The target is a type II toxin-antitoxin system RelE/ParE family toxin from Actinomadura.

Target sequence: MGGGGPTGGDVPRGGHALPARGNRVKIEWSPAAKRSAARFMRDQDGMCRLVAAIDRLADDPRPPDAFIRGEYHRLRIGPYRVMYLIQDQLITIDHVDRIADQGE

Starting nanobody, numbered sequentially along the chain: QVQLQESGGGLVQAGGSLRLSCAASGNTLREFAAGWYRQAPGKEREFVAGIIFLDSTAYADSVKGRFTISRDNAKNTVYLQMNSLKPEDTAVYYCAVILRRDGNPSDVGAYWGQGTQVTVSS

Computed backbone of the complex, before any changes:
Amino acid sequence: MGGGGPTGGDVPRGGHALPARGNRVKIEWSPAAKRSAARFMRDQDGMCRLVAAIDRLADDPRPPDAFIRGEYHRLRIGPYRVMYLIQDQLITIDHVDRIADQGE
Amino acid sequence: QVQLQESGGGLVQAGGSLRLSCAASGNTLREFAAGWYRQAPGKEREFVAGIIFLDSTAYADSVKGRFTISRDNAKNTVYLQMNSLKPEDTAVYYCAVILRRDGNPSDVGAYWGQGTQVTVSS
């Protein structure tokens, strides 16, 4: 569909100019993702890296190291896997898993 | 940039109760995570309880059923209610938060309070 014009007004060329204030994609966490993050707070350093990587999605929703499967995007951050959806200007963090080491 | 002020520690008899408070400047606690950690002499710092946003909590096995973490968003304060205290709960208790550094959304770090001593006598 090329006839709808650019969403967000008159910037048809990909918006390589400075993003307007408030142009970052919004991030919301599902209840399941919040519960998982609470359980993972034992790993404070890992949680900091996880949250930072998720926050960076607001500026770069499709980083090259994200895997795409169907509608889902998946990031790996150390032992964590973040599954998220992109819908217009909203990223939903659907769930966060931790891949256990041997015996975990 | 972030200042955390712990209070509520002290000396208490076994079986007693204490309520720790951690007040943050700059309205930081509502965005990410806050938690309590403790360190006894000669031991490594260990996780006690954590809360993400206002509604998701986790506890160390050793304190489940006895400790309750909560957050008062209006006061920008997180609490740890400690009941049925035991001598092995004796430690310095630290408040920590996970939040954006200098308002930078892609740079997240942990910030720590100075600690408050809890001593449980038998």

Every structure and outcome here is a computational prediction, judged at the modelled interface, and none has been measured.

## Variant 1: position 106

With serine 106 to alanine in the binder's CDR3, predicted affinity is about the same as that of the starting design, which remains the current lead. Ser106 only grazes the target's Arg56, and alanine makes no lasting contact. Elsewhere, binder Ile98 gains contact with target Met47, while binder Tyr37 stops resting against target Gln44. The hydroxyl appears to contribute little.

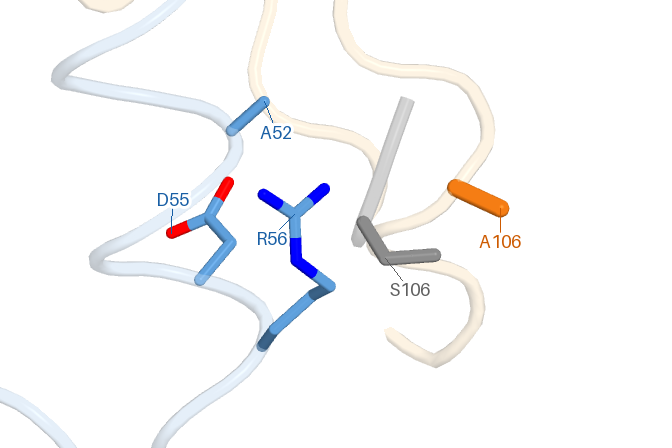
Serine 106 to alanine near target Ala52, Asp55 and Arg56, with the old side chain in gray, the new one in orange and target residues in blue. In every panel, a dashed line is a polar contact in that particular model; the text counts only contacts that most of the models share.

## Variant 2: position 35

The verdict on glycine 35 to alanine, in CDR1, is reduced predicted binding. Gly35 lies at the edge of contact with the target's Met41. With alanine the binder has no reliable modelled placement, so the contacts cannot show what the methyl group disturbs. Glycine stays.

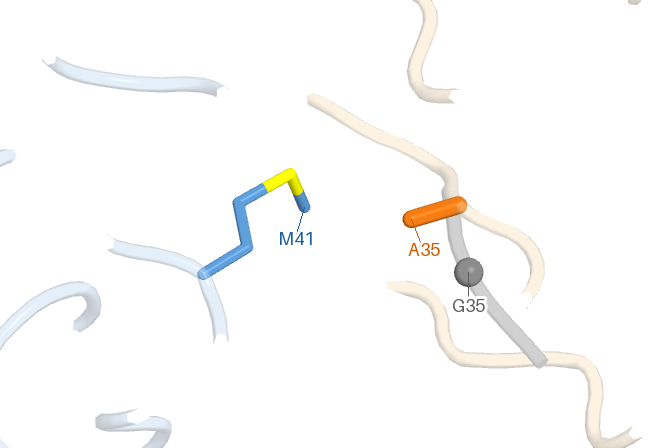
Glycine 35 to alanine beside target Met41.

## Variant 3: position 108

Valine 108 to isoleucine, in CDR3, outperforms the current lead in the prediction. Valine sits against the target's helical residues Cys48, Val51 and Ala52. Isoleucine keeps Val51 and Ala52 and exchanges Cys48 for Asp55. Nearby, binder Ile98 gains target Met47 and Val51, and binder Ala110 picks up Cys48. The extra carbon probably helps CDR3 fit more closely along this largely nonpolar helix face. This variant becomes the current lead.

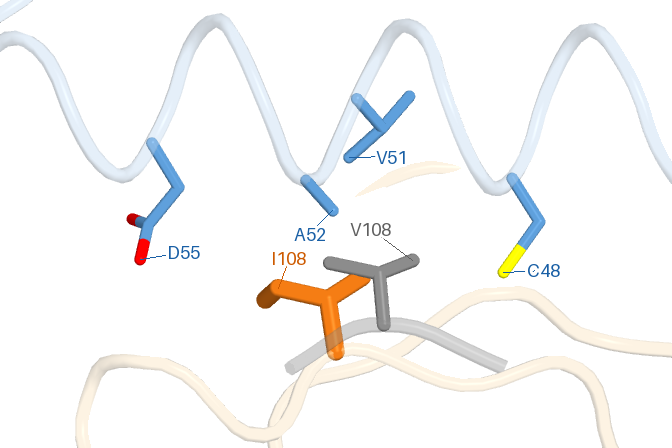
Valine 108 to isoleucine against target Cys48, Val51, Ala52 and Asp55.

## Variant 4: position 109

For binding, the glycine 109 to glutamate variant is predicted to be severely impaired. Both residues only brush the target's Cys48, but neighboring binder Ala110 loses its contact with that cysteine. Glutamate brings a charge beside a nonpolar patch with no new partner, and CDR3 may also need glycine's backbone freedom. The lead keeps Gly109.

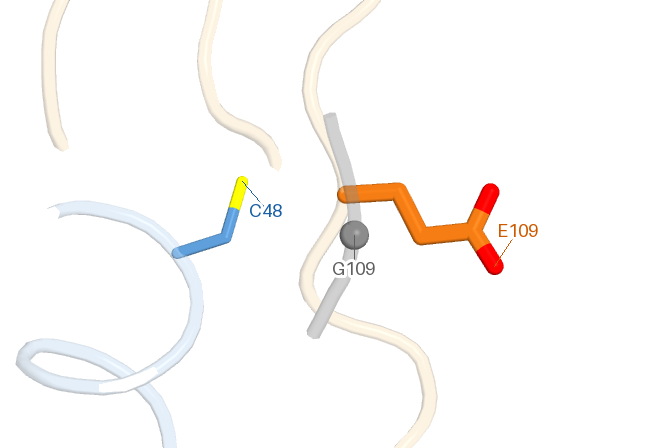
Glycine 109 to glutamate near target Cys48.

## Variant 5: positions 52 and 108

The binder bearing isoleucine 52 to threonine and isoleucine 108 to valine is expected to hold the target far less well than the current lead. Ile52, in CDR2, covers the target's Ala37, Ala38 and Met41, while Ile108 covers its Val51, Ala52 and Asp55. The variant has no dependable bound position. Valine at 108 undoes the earlier gain, but the starting design docks with it, which suggests that the smaller, polar threonine suits its nonpolar site poorly. Neither substitution is kept.

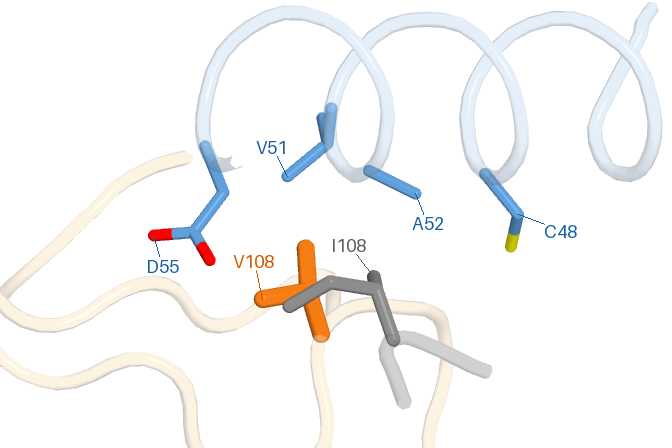
Isoleucine 108 to valine, one of the pair, beside target Cys48, Val51, Ala52 and Asp55.

## Variant 6: position 98

The isoleucine 98 to valine variant looks like a large step backward in predicted binding. Ile98, in CDR3, lies against the target's Gln44, Met47, Cys48 and Val51. With a side chain just one carbon shorter, the model finds no convincing complex. Isoleucine's full reach is probably needed to fill this part of the interface, and it stays.

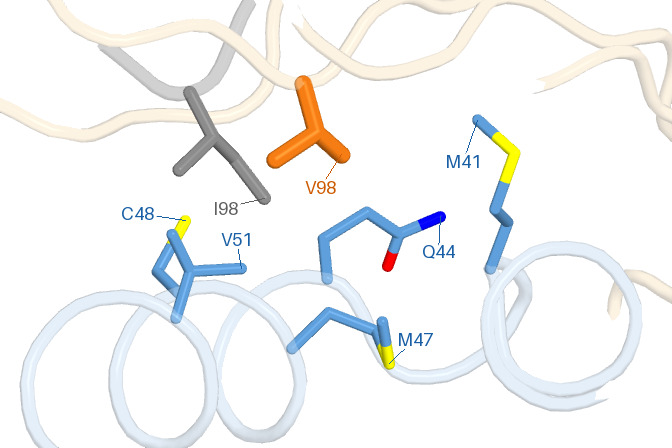
Isoleucine 98 to valine among target Met41, Gln44, Met47, Cys48 and Val51.

## Variant 7: position 56

With serine 56 to aspartate, in CDR2, computed affinity is much lower than the current lead's. Ser56 rests against the target's Lys34, so an acid might seem a natural partner, yet the variant cannot be placed with confidence. One possibility is that the site lies too close against the helix to accommodate a carboxylate. The substitution is dropped.

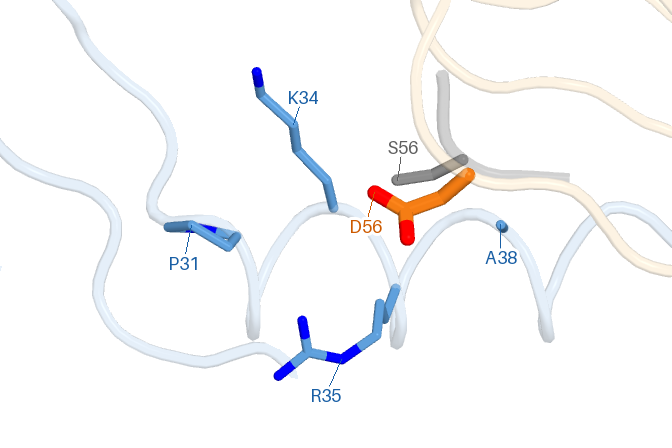
Serine 56 to aspartate near target Pro31, Lys34, Arg35 and Ala38.

## Variant 8: position 35

The verdict on glycine 35 to serine is essentially unchanged predicted binding. A faint contact with target Met41 becomes a faint one with Gln44. Binder Ala33 and Ala58 lose target Met41 and Ala38 respectively, and binder Tyr37 loses a hydrogen bond to Gln44. Serine is tolerated where alanine, on an earlier lead, is not, so size alone does not explain this position. The lead is unchanged.

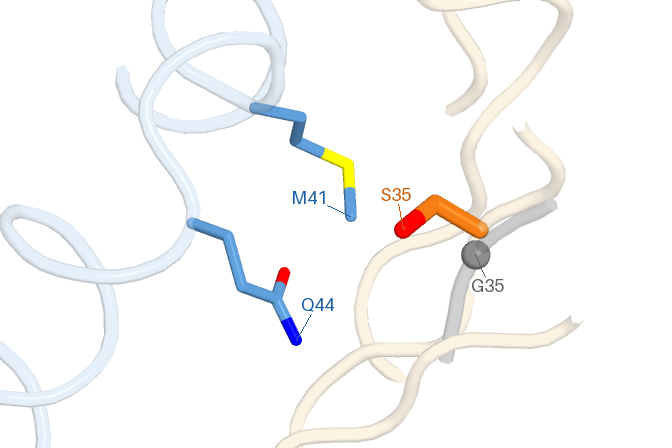
Glycine 35 to serine near target Met41 and Gln44.

## Variant 9: position 57

Threonine 57 to valine, in CDR2, roughly matches the current lead in the prediction. The two side chains are similar in shape, and each only skims the target's Ala38. The binder shifts on the target, but replacing the hydroxyl with a methyl brings no evident benefit. Threonine is retained.

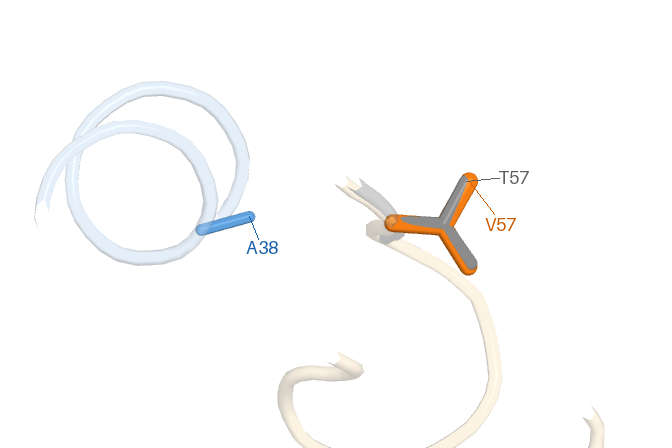
Threonine 57 to valine near target Ala38, with the old binder laid onto the new pose.

## Variant 10: position 56

Modelled binding is improved in the serine 56 to alanine variant. Alanine rests against the target's Lys34 just as serine does, so no new contact accounts for the gain. Taken with the aspartate result, it suggests that this position prefers a small nonpolar group, perhaps because it meets the hydrocarbon stem of the lysine. Ala56 joins Ile108 in the current lead.

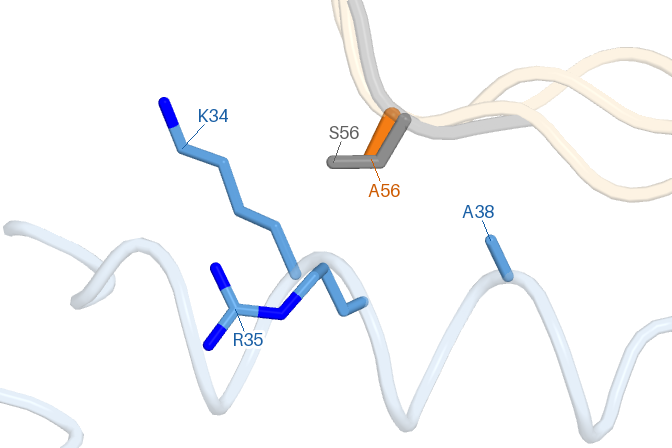
Serine 56 to alanine beside target Lys34, Arg35 and Ala38.

## Variant 11: position 32

The binder bearing phenylalanine 32 to valine, in CDR1, is predicted to bind far more weakly than the current lead. Valine still reaches the target's Val51, as the ring does, but binder Ile98 loses its own contact with Val51. The larger aromatic side chain probably both covers more surface and supports the packing around it. Phe32 stays.

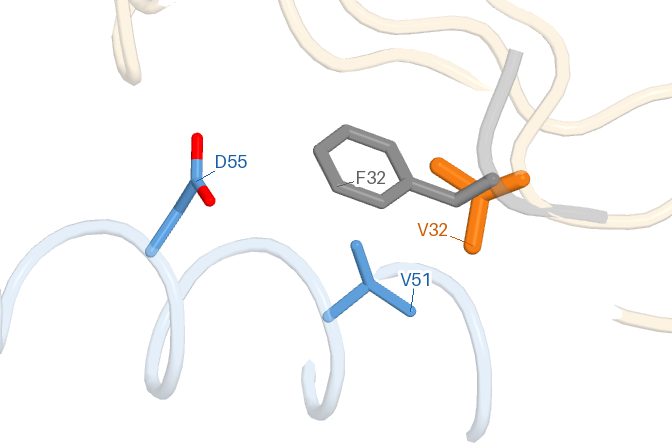
Phenylalanine 32 to valine near target Val51 and Asp55.

## Variant 12: positions 58 and 100

The variant combining alanine 58 to asparagine and arginine 100 to methionine looks like an improvement in predicted binding. In CDR2, Asn58 keeps alanine's contact with target Ala38 and adds a hydrogen bond to that residue's backbone. In CDR3, Arg100 forms a salt bridge with target Asp55 but also sits near the like charge of target Arg24. Methionine gives up both and only grazes target Val51.

Elsewhere, binder Phe32 gains target Trp29, the binder's own Asp55 meets target Lys34, and binder Ala56 reaches target Arg35. The new hydrogen bond, relief of repulsion or both could be responsible, since neither substitution is tested alone. Both enter the current lead.

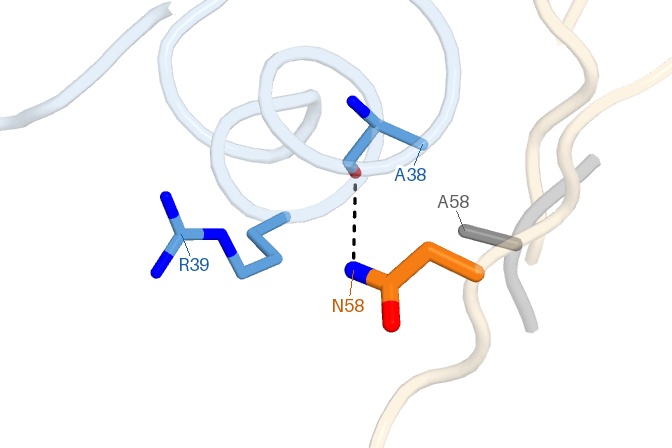
Alanine 58 to asparagine, one of the pair, beside target Ala38 and Arg39.

## Variant 13: position 52

With isoleucine 52 to phenylalanine, predicted affinity falls far below the current lead's. The ring keeps target Ala37 but leaves Ala38 and Met41 for Trp29, Lys34 and Met47. Binder Tyr37 gains contact with target Arg42 and a hydrogen bond to Gln44. However, binder Phe32, Asp55 and Arg101 lose their packing against target Trp29, Lys34 and Arg24 respectively. The ring seems too bulky to occupy isoleucine's place without unsettling its neighbors, and it is not kept.

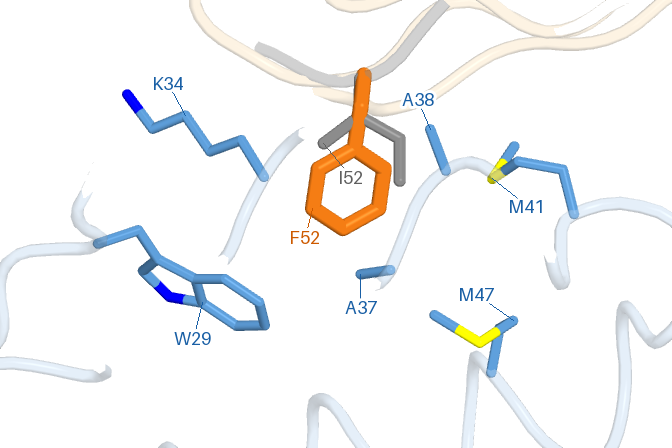
Isoleucine 52 to phenylalanine among target Trp29, Lys34, Ala37, Ala38, Met41 and Met47.

## Variant 14: positions 52 and 101

The verdict on isoleucine 52 to tyrosine with arginine 101 to glutamate is sharply reduced predicted binding. In the lead, Arg101 of CDR3 lies against target Arg24 and Asp55, forming a salt bridge with the latter. Glutamate could in principle pair with Arg24, but it would face a like charge at Asp55, while tyrosine brings another large ring to position 52. No trustworthy complex emerges, and the two effects cannot be separated. Both substitutions are dropped.

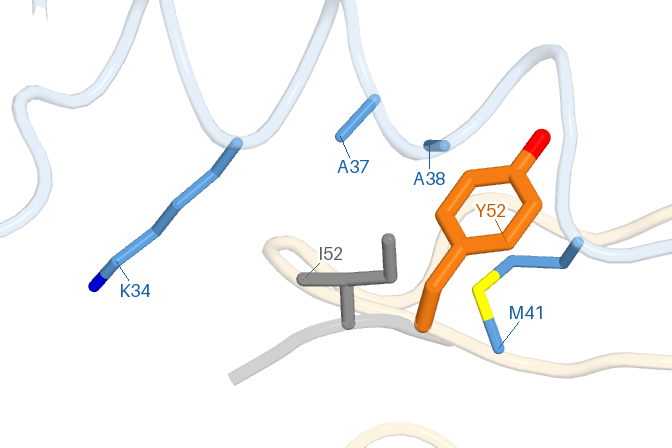
Isoleucine 52 to tyrosine, one of the pair, near target Lys34, Ala37, Ala38 and Met41.

## Variant 15: positions 52 and 110

Isoleucine 52 to tyrosine with alanine 110 to phenylalanine underperforms the current lead by a wide margin in the prediction. Ala110, in CDR3, sits against target Gln44, where a ring may not fit. Again the binder's placement is uncertain. The shared tyrosine is a reasonable suspect given the phenylalanine result at 52, but it is never tested alone. The lead stands.

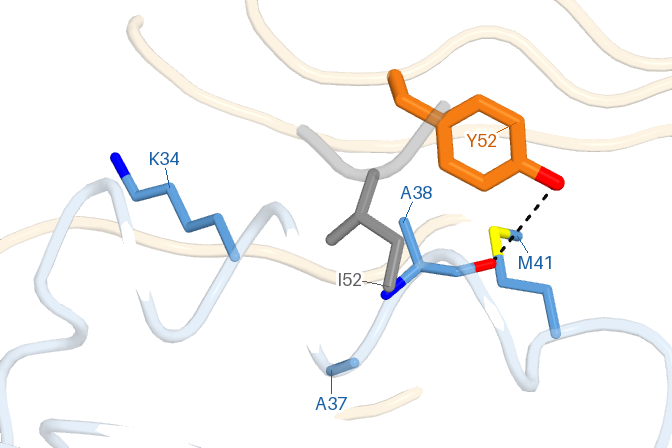
Isoleucine 52 to tyrosine, here paired with the substitution at 110, near target Lys34, Ala37, Ala38 and Met41.

## Variant 16: position 106

Predicted binding is impaired in the serine 106 to proline variant. Neither residue holds a steady contact with the target. Binder Ala110 gains target Cys48, but binder Phe32 loses target Trp29 and binder Arg101 moves away from target Arg24. Since alanine is tolerated here, proline's backbone constraint probably reshapes CDR3. Serine stays.

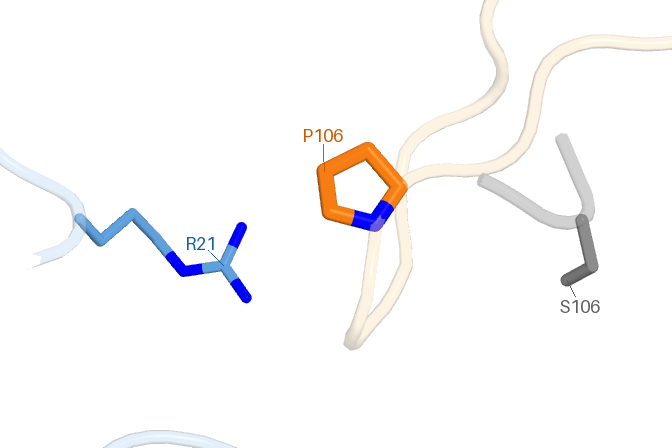
Serine 106 to proline with target Arg21, the old binder laid onto the new pose.

## Variant 17: position 52

The binder bearing isoleucine 52 to leucine is expected to bind less well than the current lead. Leucine keeps target Ala37, Ala38 and Met41 and adds Lys34. Binder Arg101 gains a salt bridge with target Asp59, while binder Ala56 loses target Arg35. These contacts do not clearly explain the decline. As the two side chains are isomers, the site appears sensitive to shape, and Ile52 is retained.

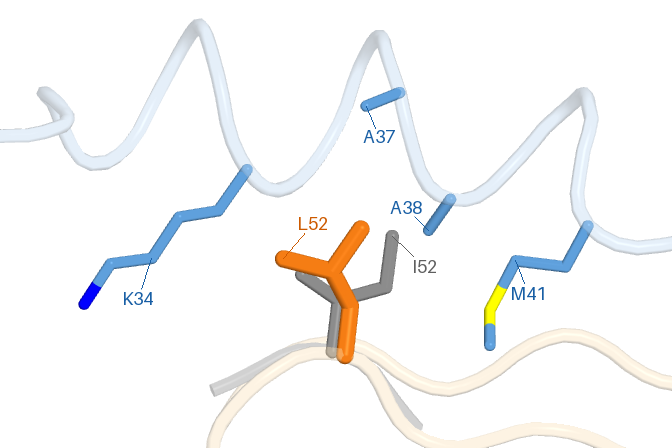
Isoleucine 52 to leucine against target Lys34, Ala37, Ala38 and Met41.

## What the predictions favor

The best design overall is variant 12, which carries serine 56 to alanine, alanine 58 to asparagine, arginine 100 to methionine and valine 108 to isoleucine. Its modelled interface is confident, and its predicted binding is far better than the starting design's.

Final sequence: QVQLQESGGGLVQAGGSLRLSCAASGNTLREFAAGWYRQAPGKEREFVAGIIFLDATNYADSVKGRFTISRDNAKNTVYLQMNSLKPEDTAVYYCAVILMRDGNPSDIGAYWGQGTQVTVSS

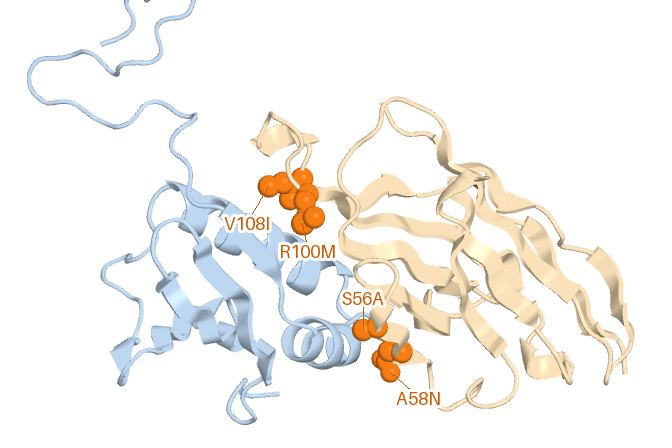
The final complex, with the target in pale blue, the binder in pale orange and side chains that differ from the start as orange spheres.

The predictions favor closely fitted nonpolar side chains on two target helices. Along the stretch from target Gln44 to Asp55, the binder does best with isoleucine at 98 and 108 and phenylalanine at 32, which also reaches target Trp29. Valine is worse at each. On the helix bearing target Lys34 and Ala38, the preference is for isoleucine at binder position 52 and a small, nonpolar alanine at 56.

Polar contacts complete the modelled interface. Binder Asn58 and Tyr37 hydrogen bond to the backbone of target Ala38 and Met41 respectively. Binder Asp55 pairs with target Lys34, and binder Arg101 with target Asp55. Asn58 and Met100 are supported only as a pair. Binder Phe47 on target Met41 and Arg42, Phe53 on Trp29 and Lys34, and Trp112 on Gln44 also contribute contacts, though no variant tests them.

On the binder, the predictions argue against acids at 56 and 109, proline at 106, alanine at 35, and replacing Ile52, whether with an aromatic ring, threonine or even leucine. Serine at 35, valine at 57 and alanine at 106 are tolerated but offer no predicted gain.